The target is a bacterial ribosomal subunit interface protein: MRVSIAARSFKASNKLQDYATTEVQRLKKYFDNIIDCDIILSYQKENKTCEILLTVYGTVLKAKDQKDDFYKSINSTVNKLEQQVKKYKQKMRKR

The starting binder is a nanobody: QWQLVESGGGLVQAGGSLRLSCTASGFTVSEYIMGWYRQTAGNEREWVAFIYRSGYTDYADSVKGRFTISRDNAKNTVYLQMNSLKPEDTAVYYCATLGRIDGRFADYWGQGTPVTVSS

Backbone model:
């Protein structure tokens, strides 16, 4: 799984970037064949948004959330993706 | 070694169109998140659009429906098609590779191409 991280309109600290890249590793627990994981952080007033695109074979899974703190928004977005990955894995297992 | 060269900027009347090009050398554009930013004098650079490694695209609200980012992997080039231009779109436009990929820092900018939209 190739992990990229970018920030719109601000410079994310190394600590924040390391947290985000570590958190997305949890998704490998459910599906080993994730090709790419693209993490986008954005900041608008007090809203701190995390958006994540997972490239898997044949499709892209996407989740997004915003909180008052990037650590919270990253965690929440990864939790949403866990549900999507579980559903995607179920579809593959049925056929 | 890595270079980004923007072109296609110029003077255009409001309602007009321009197509910006960004040709990369030293790396492959499809392996990075590629973006366009713009800057007016005395202000911070403003995000305009991303094209992701998967080909997925995203836009700032101020340009949605008017601007389209695309890439031609054979030419190692990223484009920004700008339609229905407004005076507020006047800026220097920068192409960039942004962020970290597998621990490698990829934060390169072109020199910029100026765009002026007259009313």
């Amino acid at each position: 799984m190739r992990v990229s991280i970018a920030a719109r309109s601000f410079k994310a600290s190394n600590k924040l970037q390391d947290y985000a890249t570590t958190e997305v590793q949890r998704l490998k627990k459910y599906f080993d064949n994730i090709i790419d994981c693209d993490i986008i952080l954005s900041y608008q007033k007090e809203n701190k948004t995390c958006e994540i695109l997972l490239t898997v074979y044949g499709t892209v899974l996407k989740a997004k959330d915003q909180k008052d703190d990037f650590y919270k928004s990253i965690n929440s977005t990864v939790n949403k993706l866990e549900q999507q990955v579980k559903k995607y894995k179920q579809k593959m297992r049925k056929r | 070694q890595w270079q980004l060269v923007e072109s296609g900027g110029g003077l255009v009347q409001a309602g007009g169109s321009l197509r910006l090009s960004c040709t990369a050398s030293g790396f492959t554009v499809s392996e990075y998140i590629m973006g366009w930013y713009r800057q007016t004098a005395g202000n911070e650079r403003e995000w305009v659009a991303f094209i992701y490694r998967s080909g997925y695209t995203d836009y700032a609200d101020s340009v949605k429906g008017r601007f389209t980012i695309s890439r031609d992997n054979a030419k190692n080039t990223v484009y920004l098609q700008m339609n229905s231009l407004k005076p507020e779109d006047t800026a220097v436009y920068y192409c960039a590779t942004l962020g970290r990929i597998d621990g490698r820092f990829a934060d390169y900018w072109g020199q910029g191409t100026p765009v002026t939209v007259s009313s």

The site spans target strands carrying R2 to A7, acidic D36 and D38, and hydrophobic I40 and L53, along with loop residue R8 and a helix bearing N14, Q17 and D18. All structures and binding verdicts here are computed, and none has experimental support.

Each candidate edits the reference, the best binder so far, which is initially the starting design.

## Candidate 1

Problem: Binder S54 grazes target L53, T55 and V60, while R100 forms a salt bridge with target D18 and a backbone hydrogen bond with I5. Is S54N+R100Y a weaker or stronger partner?

Solution: Much weaker, by prediction, so the reference stays. No reliable pose emerges. Tyrosine cannot replace the charge pairing with D18, which may contribute.

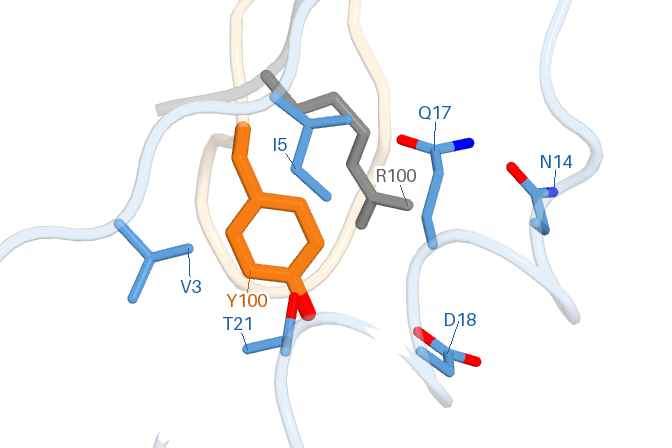
R100Y is shown near target I5 and D18, with the old side chain gray, the new one orange and target residues blue. Here and below, any dashes link polar atoms that lie close in one sampled model; the discussion ignores those that don't recur across predictions.

## Candidate 2

Problem: Binder R53 forms salt bridges with target D36 and D38, as binder D102 does with target R2. Up, down or flat: binding after R53Y+D102N?

Solution: Predicted binding is far down, with no trustworthy pose. Both edits remove a charge that complements the target, a likely cause.

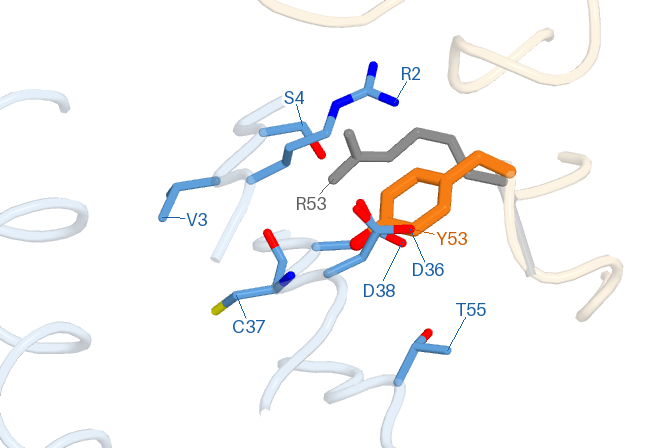
R53Y is overlaid on the reference pose beside target R2, D36 and D38.

## Candidate 3

Problem: Binder Y56 rests against target L53 and hydrogen-bonds to K62, while R100 pairs with target D18. How would Y56Q+R100S change the interaction?

Solution: It is expected to weaken it. The binder's placement is uncertain, but losing both aromatic packing and a salt bridge could explain the decline.

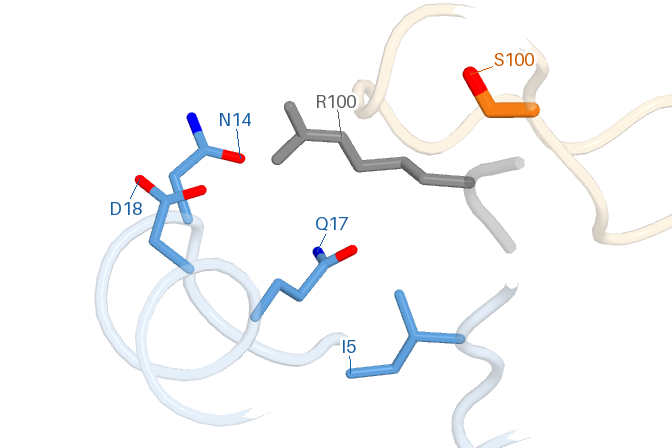
R100S is overlaid on the reference pose near target I5 and D18.

## Candidate 4

Problem: Binder Y52 lies against target D38, I40 and L53, and Y56 against L53 and K62. True or false: Y52K+Y56K would cost some binding.

Solution: True, and the predicted loss is large. No dependable pose results. Lysines probably suit this partly hydrophobic patch poorly, and target K62 may repel them.

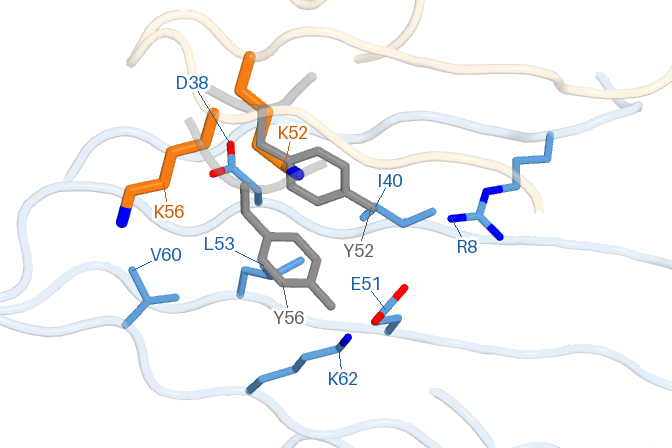
Y52K+Y56K is shown with target D38, I40, L53 and K62.

## Candidate 5

Problem: Binder F50 touches target R8 and I40, and R100 pairs with target D18. Which direction does binding move with F50L+R100N?

Solution: Downward, in the model. The new contacts are uncertain, so the missing ring, the missing charge or both may be responsible.

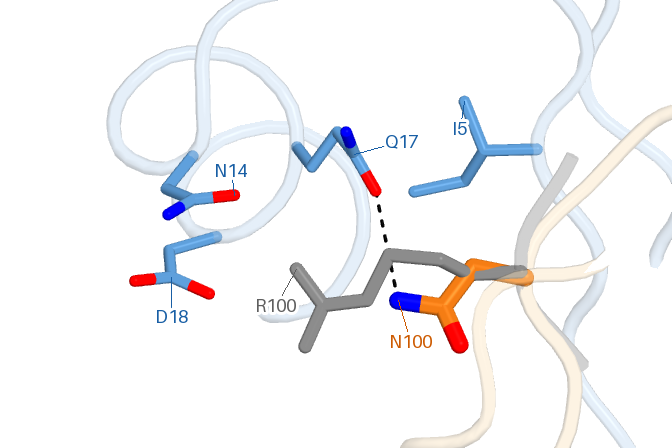
R100N is shown near target N14, Q17 and D18.

## Candidate 6

Problem: In the binder's CDR3 loop, L98 only brushes target I5 and A6, and D107 makes no lasting contact. Does L98Y+D107T improve binding over the reference?

Solution: Yes, predicted binding improves greatly, and this becomes the reference. Y98 settles against target A6, while T107 still lacks a steady partner. Elsewhere, binder R104 gains a salt bridge with target D18, and binder Y32 and F50 meet target R2 and A6, respectively. A broad ring may cover the small alanine better, though neither edit is tested alone.

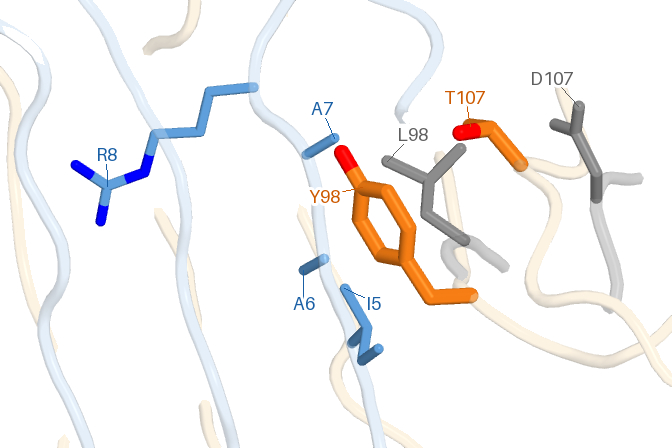
L98Y+D107T is shown with target I5, A6, A7 and R8.

## Candidate 7

Problem: In the binder's CDR2, F50 now contacts target A6, R8 and I40, and Y52 contacts I40 and L53. Is F50Q+Y52H a weaker or stronger partner?

Solution: Stronger, the prediction suggests, and both edits join the reference. Q50 hydrogen-bonds to target R8, and H52 to target D38 while still touching I40 and L53. These polar matches may outweigh the loss of binder E31 and Y32 contacts with target R2, and of binder D58's salt bridge with R8.

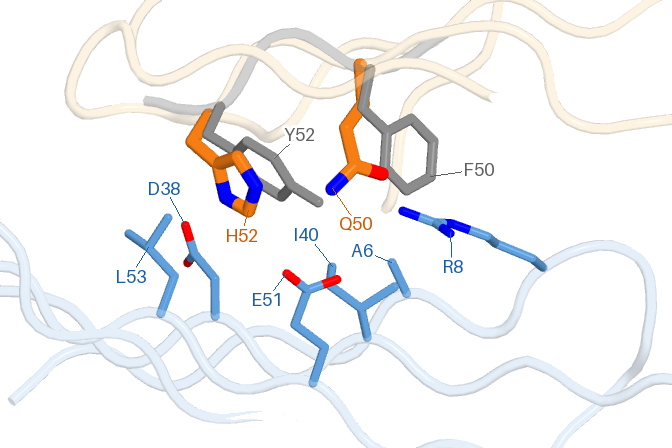
F50Q+Y52H is shown with target R8, D38, I40 and L53.

## Candidate 8

Problem: Binder R53 bridges target D36 and D38 and hydrogen-bonds to the R2 backbone, while Y98 covers target A6. Up, down or flat: binding after R53S+Y98R?

Solution: Sharply down, as computed, with no convincing pose. Serine is short and neutral, so the acidic pair probably loses its partner, and arginine may suit A6 poorly.

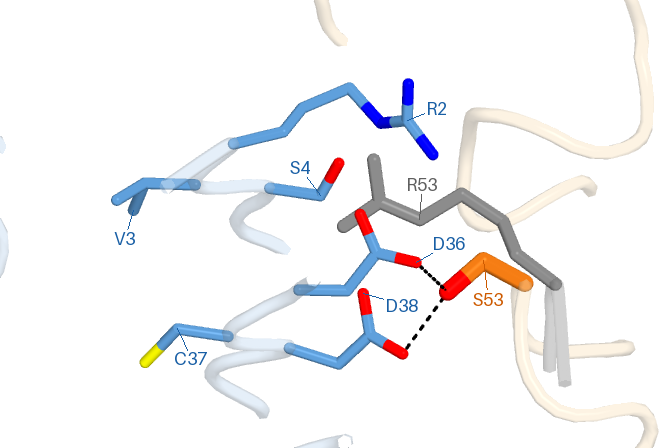
R53S is shown beside target R2, D36 and D38.

## Candidate 9

Problem: Binder Q50 hydrogen-bonds to target R8, and R53 pairs with target D36 and D38. How would Q50E+R53L change the interaction?

Solution: It is predicted to weaken it greatly. Binder E50 and D58 form salt bridges with R8, but L53 merely leans on target R2, and H52 loses its packing against D38. New charge pairs at R8 apparently cannot make up for those lost at the aspartates.

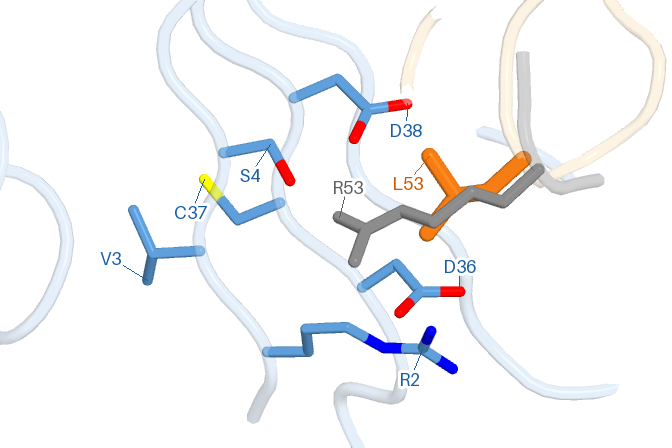
R53L is shown beside target R2, D36 and D38.

## Candidate 10

Problem: Binder R53 engages target D36 and D38, and Y98 meets target A6. True or false: R53W+Y98I would cost some binding.

Solution: True, modelled binding falls steeply, and no pose is reliable. Tryptophan's bulk seems no substitute for a positive charge, although losing the Y98 ring may also matter.

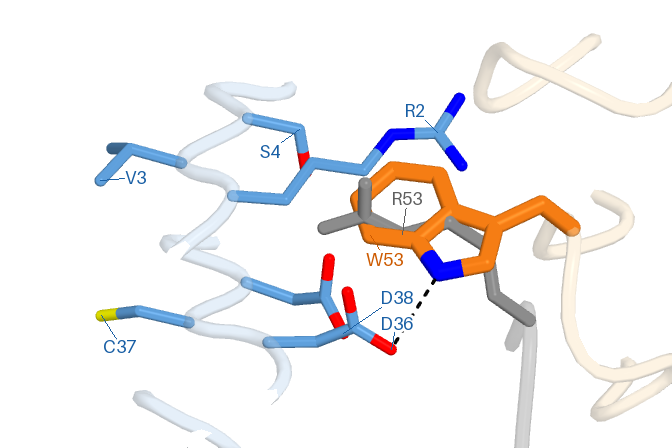
R53W is shown near target S4, D36 and D38.

## Candidate 11

Problem: Binder Y56 touches target L53 and hydrogen-bonds to K62, while Y98 rests on target A6. Which direction does binding move with Y56I+Y98M?

Solution: Downward, by prediction. I56 touches target L53 and V60 but gives up K62, and M98 stretches along target I5, A6 and A7. Binder H52 loses its packing against D38, and R104 its hydrogen bond to N14. Methionine's wider reach seemingly fails to offset these losses.

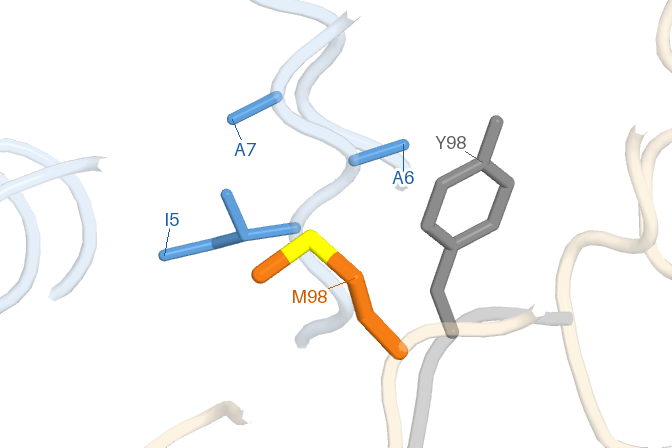
Y98M is shown alongside target I5, A6 and A7.

## Candidate 12

Problem: Binder R53 pairs with target D36 and D38, while F105 nestles against target V3, S4, I5 and Q17. Does R53D+F105Q improve binding over the reference?

Solution: No, predicted binding declines severely, leaving no credible pose. The target's aspartates probably repel D53, and glutamine gives up a hydrophobic ring between strand and helix.

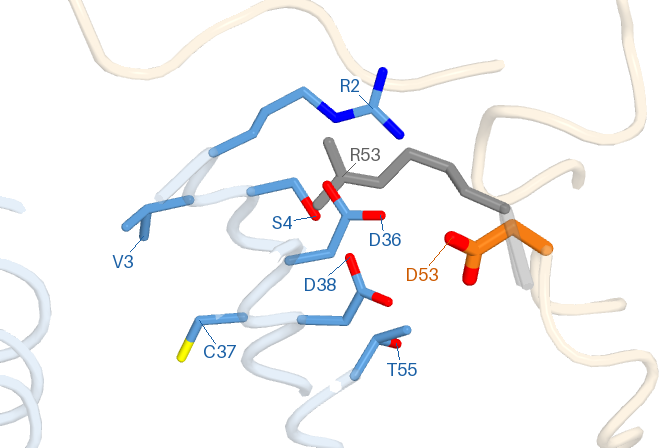
R53D is shown beside target D36, D38 and T55.

## Candidate 13

Problem: Binder H52 hydrogen-bonds to target D38, and neighbouring R53 pairs with D36 and D38. Is H52F+R53H a weaker or stronger partner?

Solution: Far weaker, in the model. F52 keeps the packing against target D38, I40 and L53 without the hydrogen bond, and H53 touches D36 without a salt bridge. Covering this acidic patch seems insufficient without matching its polarity.

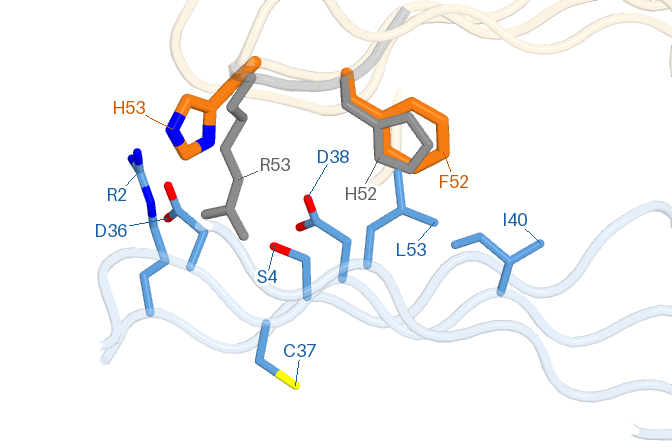
H52F+R53H is shown with target D36, D38, I40 and L53.

## Candidate 14

Problem: Binder Y56 contacts target L53 and K62, and Y98 contacts target A6. Up, down or flat: binding after Y56I+Y98G?

Solution: Computed binding is far down. I56 again meets target L53 and V60, while G98 holds no steady contact. Only position 98 distinguishes this from the milder decline of candidate 11, suggesting that a side chain able to cover A6 matters, though glycine may also loosen the loop.

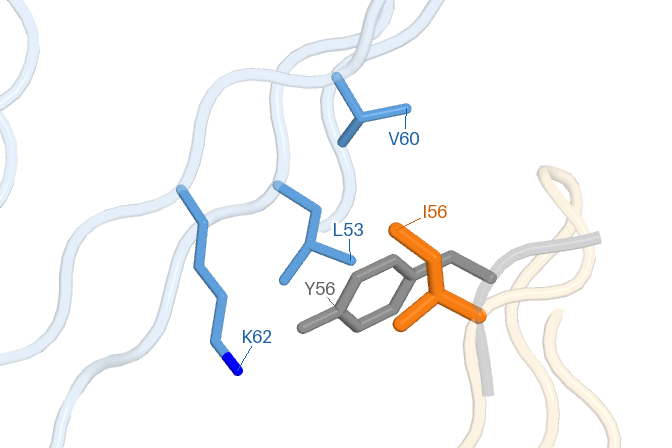
Y56I is shown with target L53, V60 and K62.

## Candidate 15

Problem: Binder I33, in CDR1, touches target D38, and F105 lies against target V3, S4, I5 and Q17. How would I33V+F105Y change the interaction?

Solution: It is expected to weaken it. Both positions keep their contacts, Y105 adds a hydrogen bond to the V3 backbone, and binder D58 gains a salt bridge with target K62. The contacts do not explain the decline.

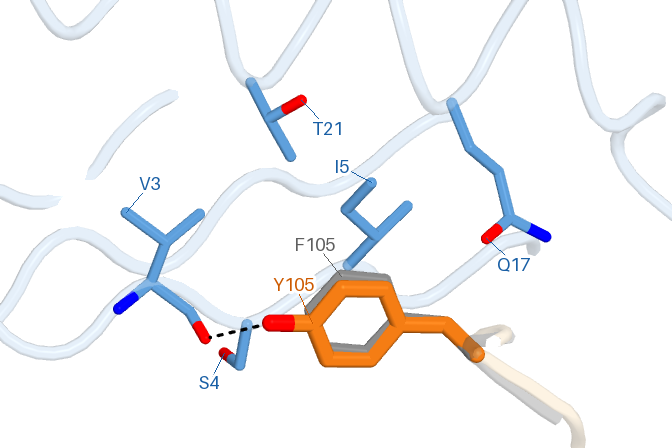
F105Y is shown among target V3, S4, I5 and Q17.

## Candidate 16

Problem: Binder D58 sits near the like-charged target E51, while R104 hydrogen-bonds to target N14 and pairs with D18. True or false: D58N+R104P would cost some binding.

Solution: True, much predicted binding is lost. N58 gains a hydrogen bond to E51, but P104 has no lasting target contact. Losing arginine's hold on the helix probably outweighs the relieved repulsion, and proline may also distort CDR3.

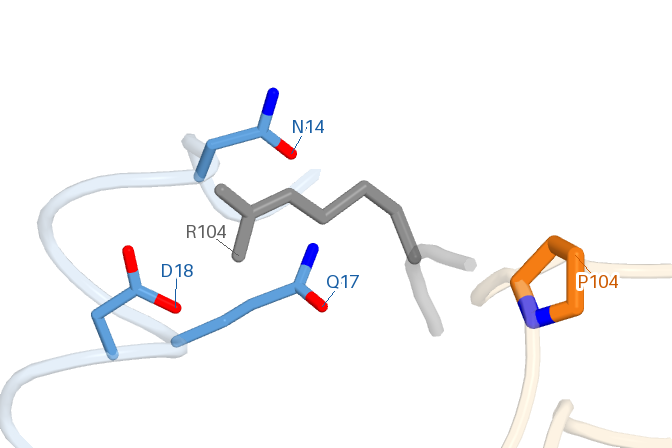
R104P is shown near target N14, Q17 and D18.

## What the target favors

The best design overall is candidate 7, carrying F50Q+Y52H+L98Y+D107T: QWQLVESGGGLVQAGGSLRLSCTASGFTVSEYIMGWYRQTAGNEREWVAQIHRSGYTDYADSVKGRFTISRDNAKNTVYLQMNSLKPEDTAVYYCATYGRIDGRFATYWGQGTPVTVSS

Its modelled interface is confident, and it is predicted to bind far better than the start.

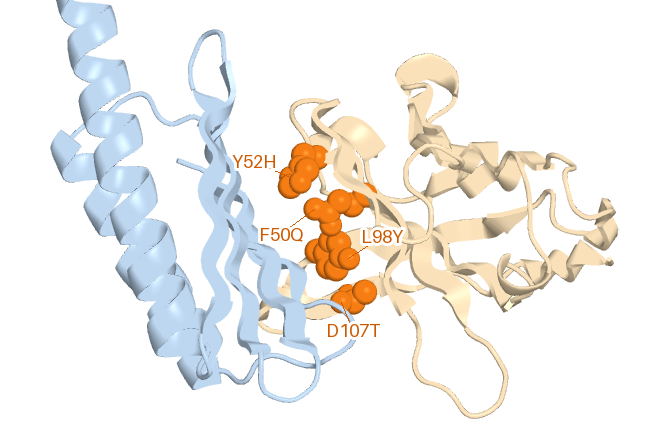
The final complex shows the target in pale blue and the binder in pale orange, with side chains changed from the start as orange spheres.

In the binder's CDR2, the predictions favor arginine at 53, facing target D36 and D38. Every candidate replacing it fares far worse, although each also carries another edit. They also favor hydrogen-bonding Q50 and H52 together, facing target R8 and D38, and a tyrosine at 56 that both covers target L53 and bonds to K62.

In CDR3, they favor a substantial side chain over target A6, best seen with Y98 alongside T107. They also favor keeping positive R104 against target N14 and D18, and hydrophobic F105 between strand and helix.

Because edits come in pairs, these preferences are inferences. The predictions argue against removing the arginines that face the target's acids, placing lysines at 52 and 56, or shrinking 98 to glycine, and an added hydrogen bond or salt bridge does not guarantee a predicted gain.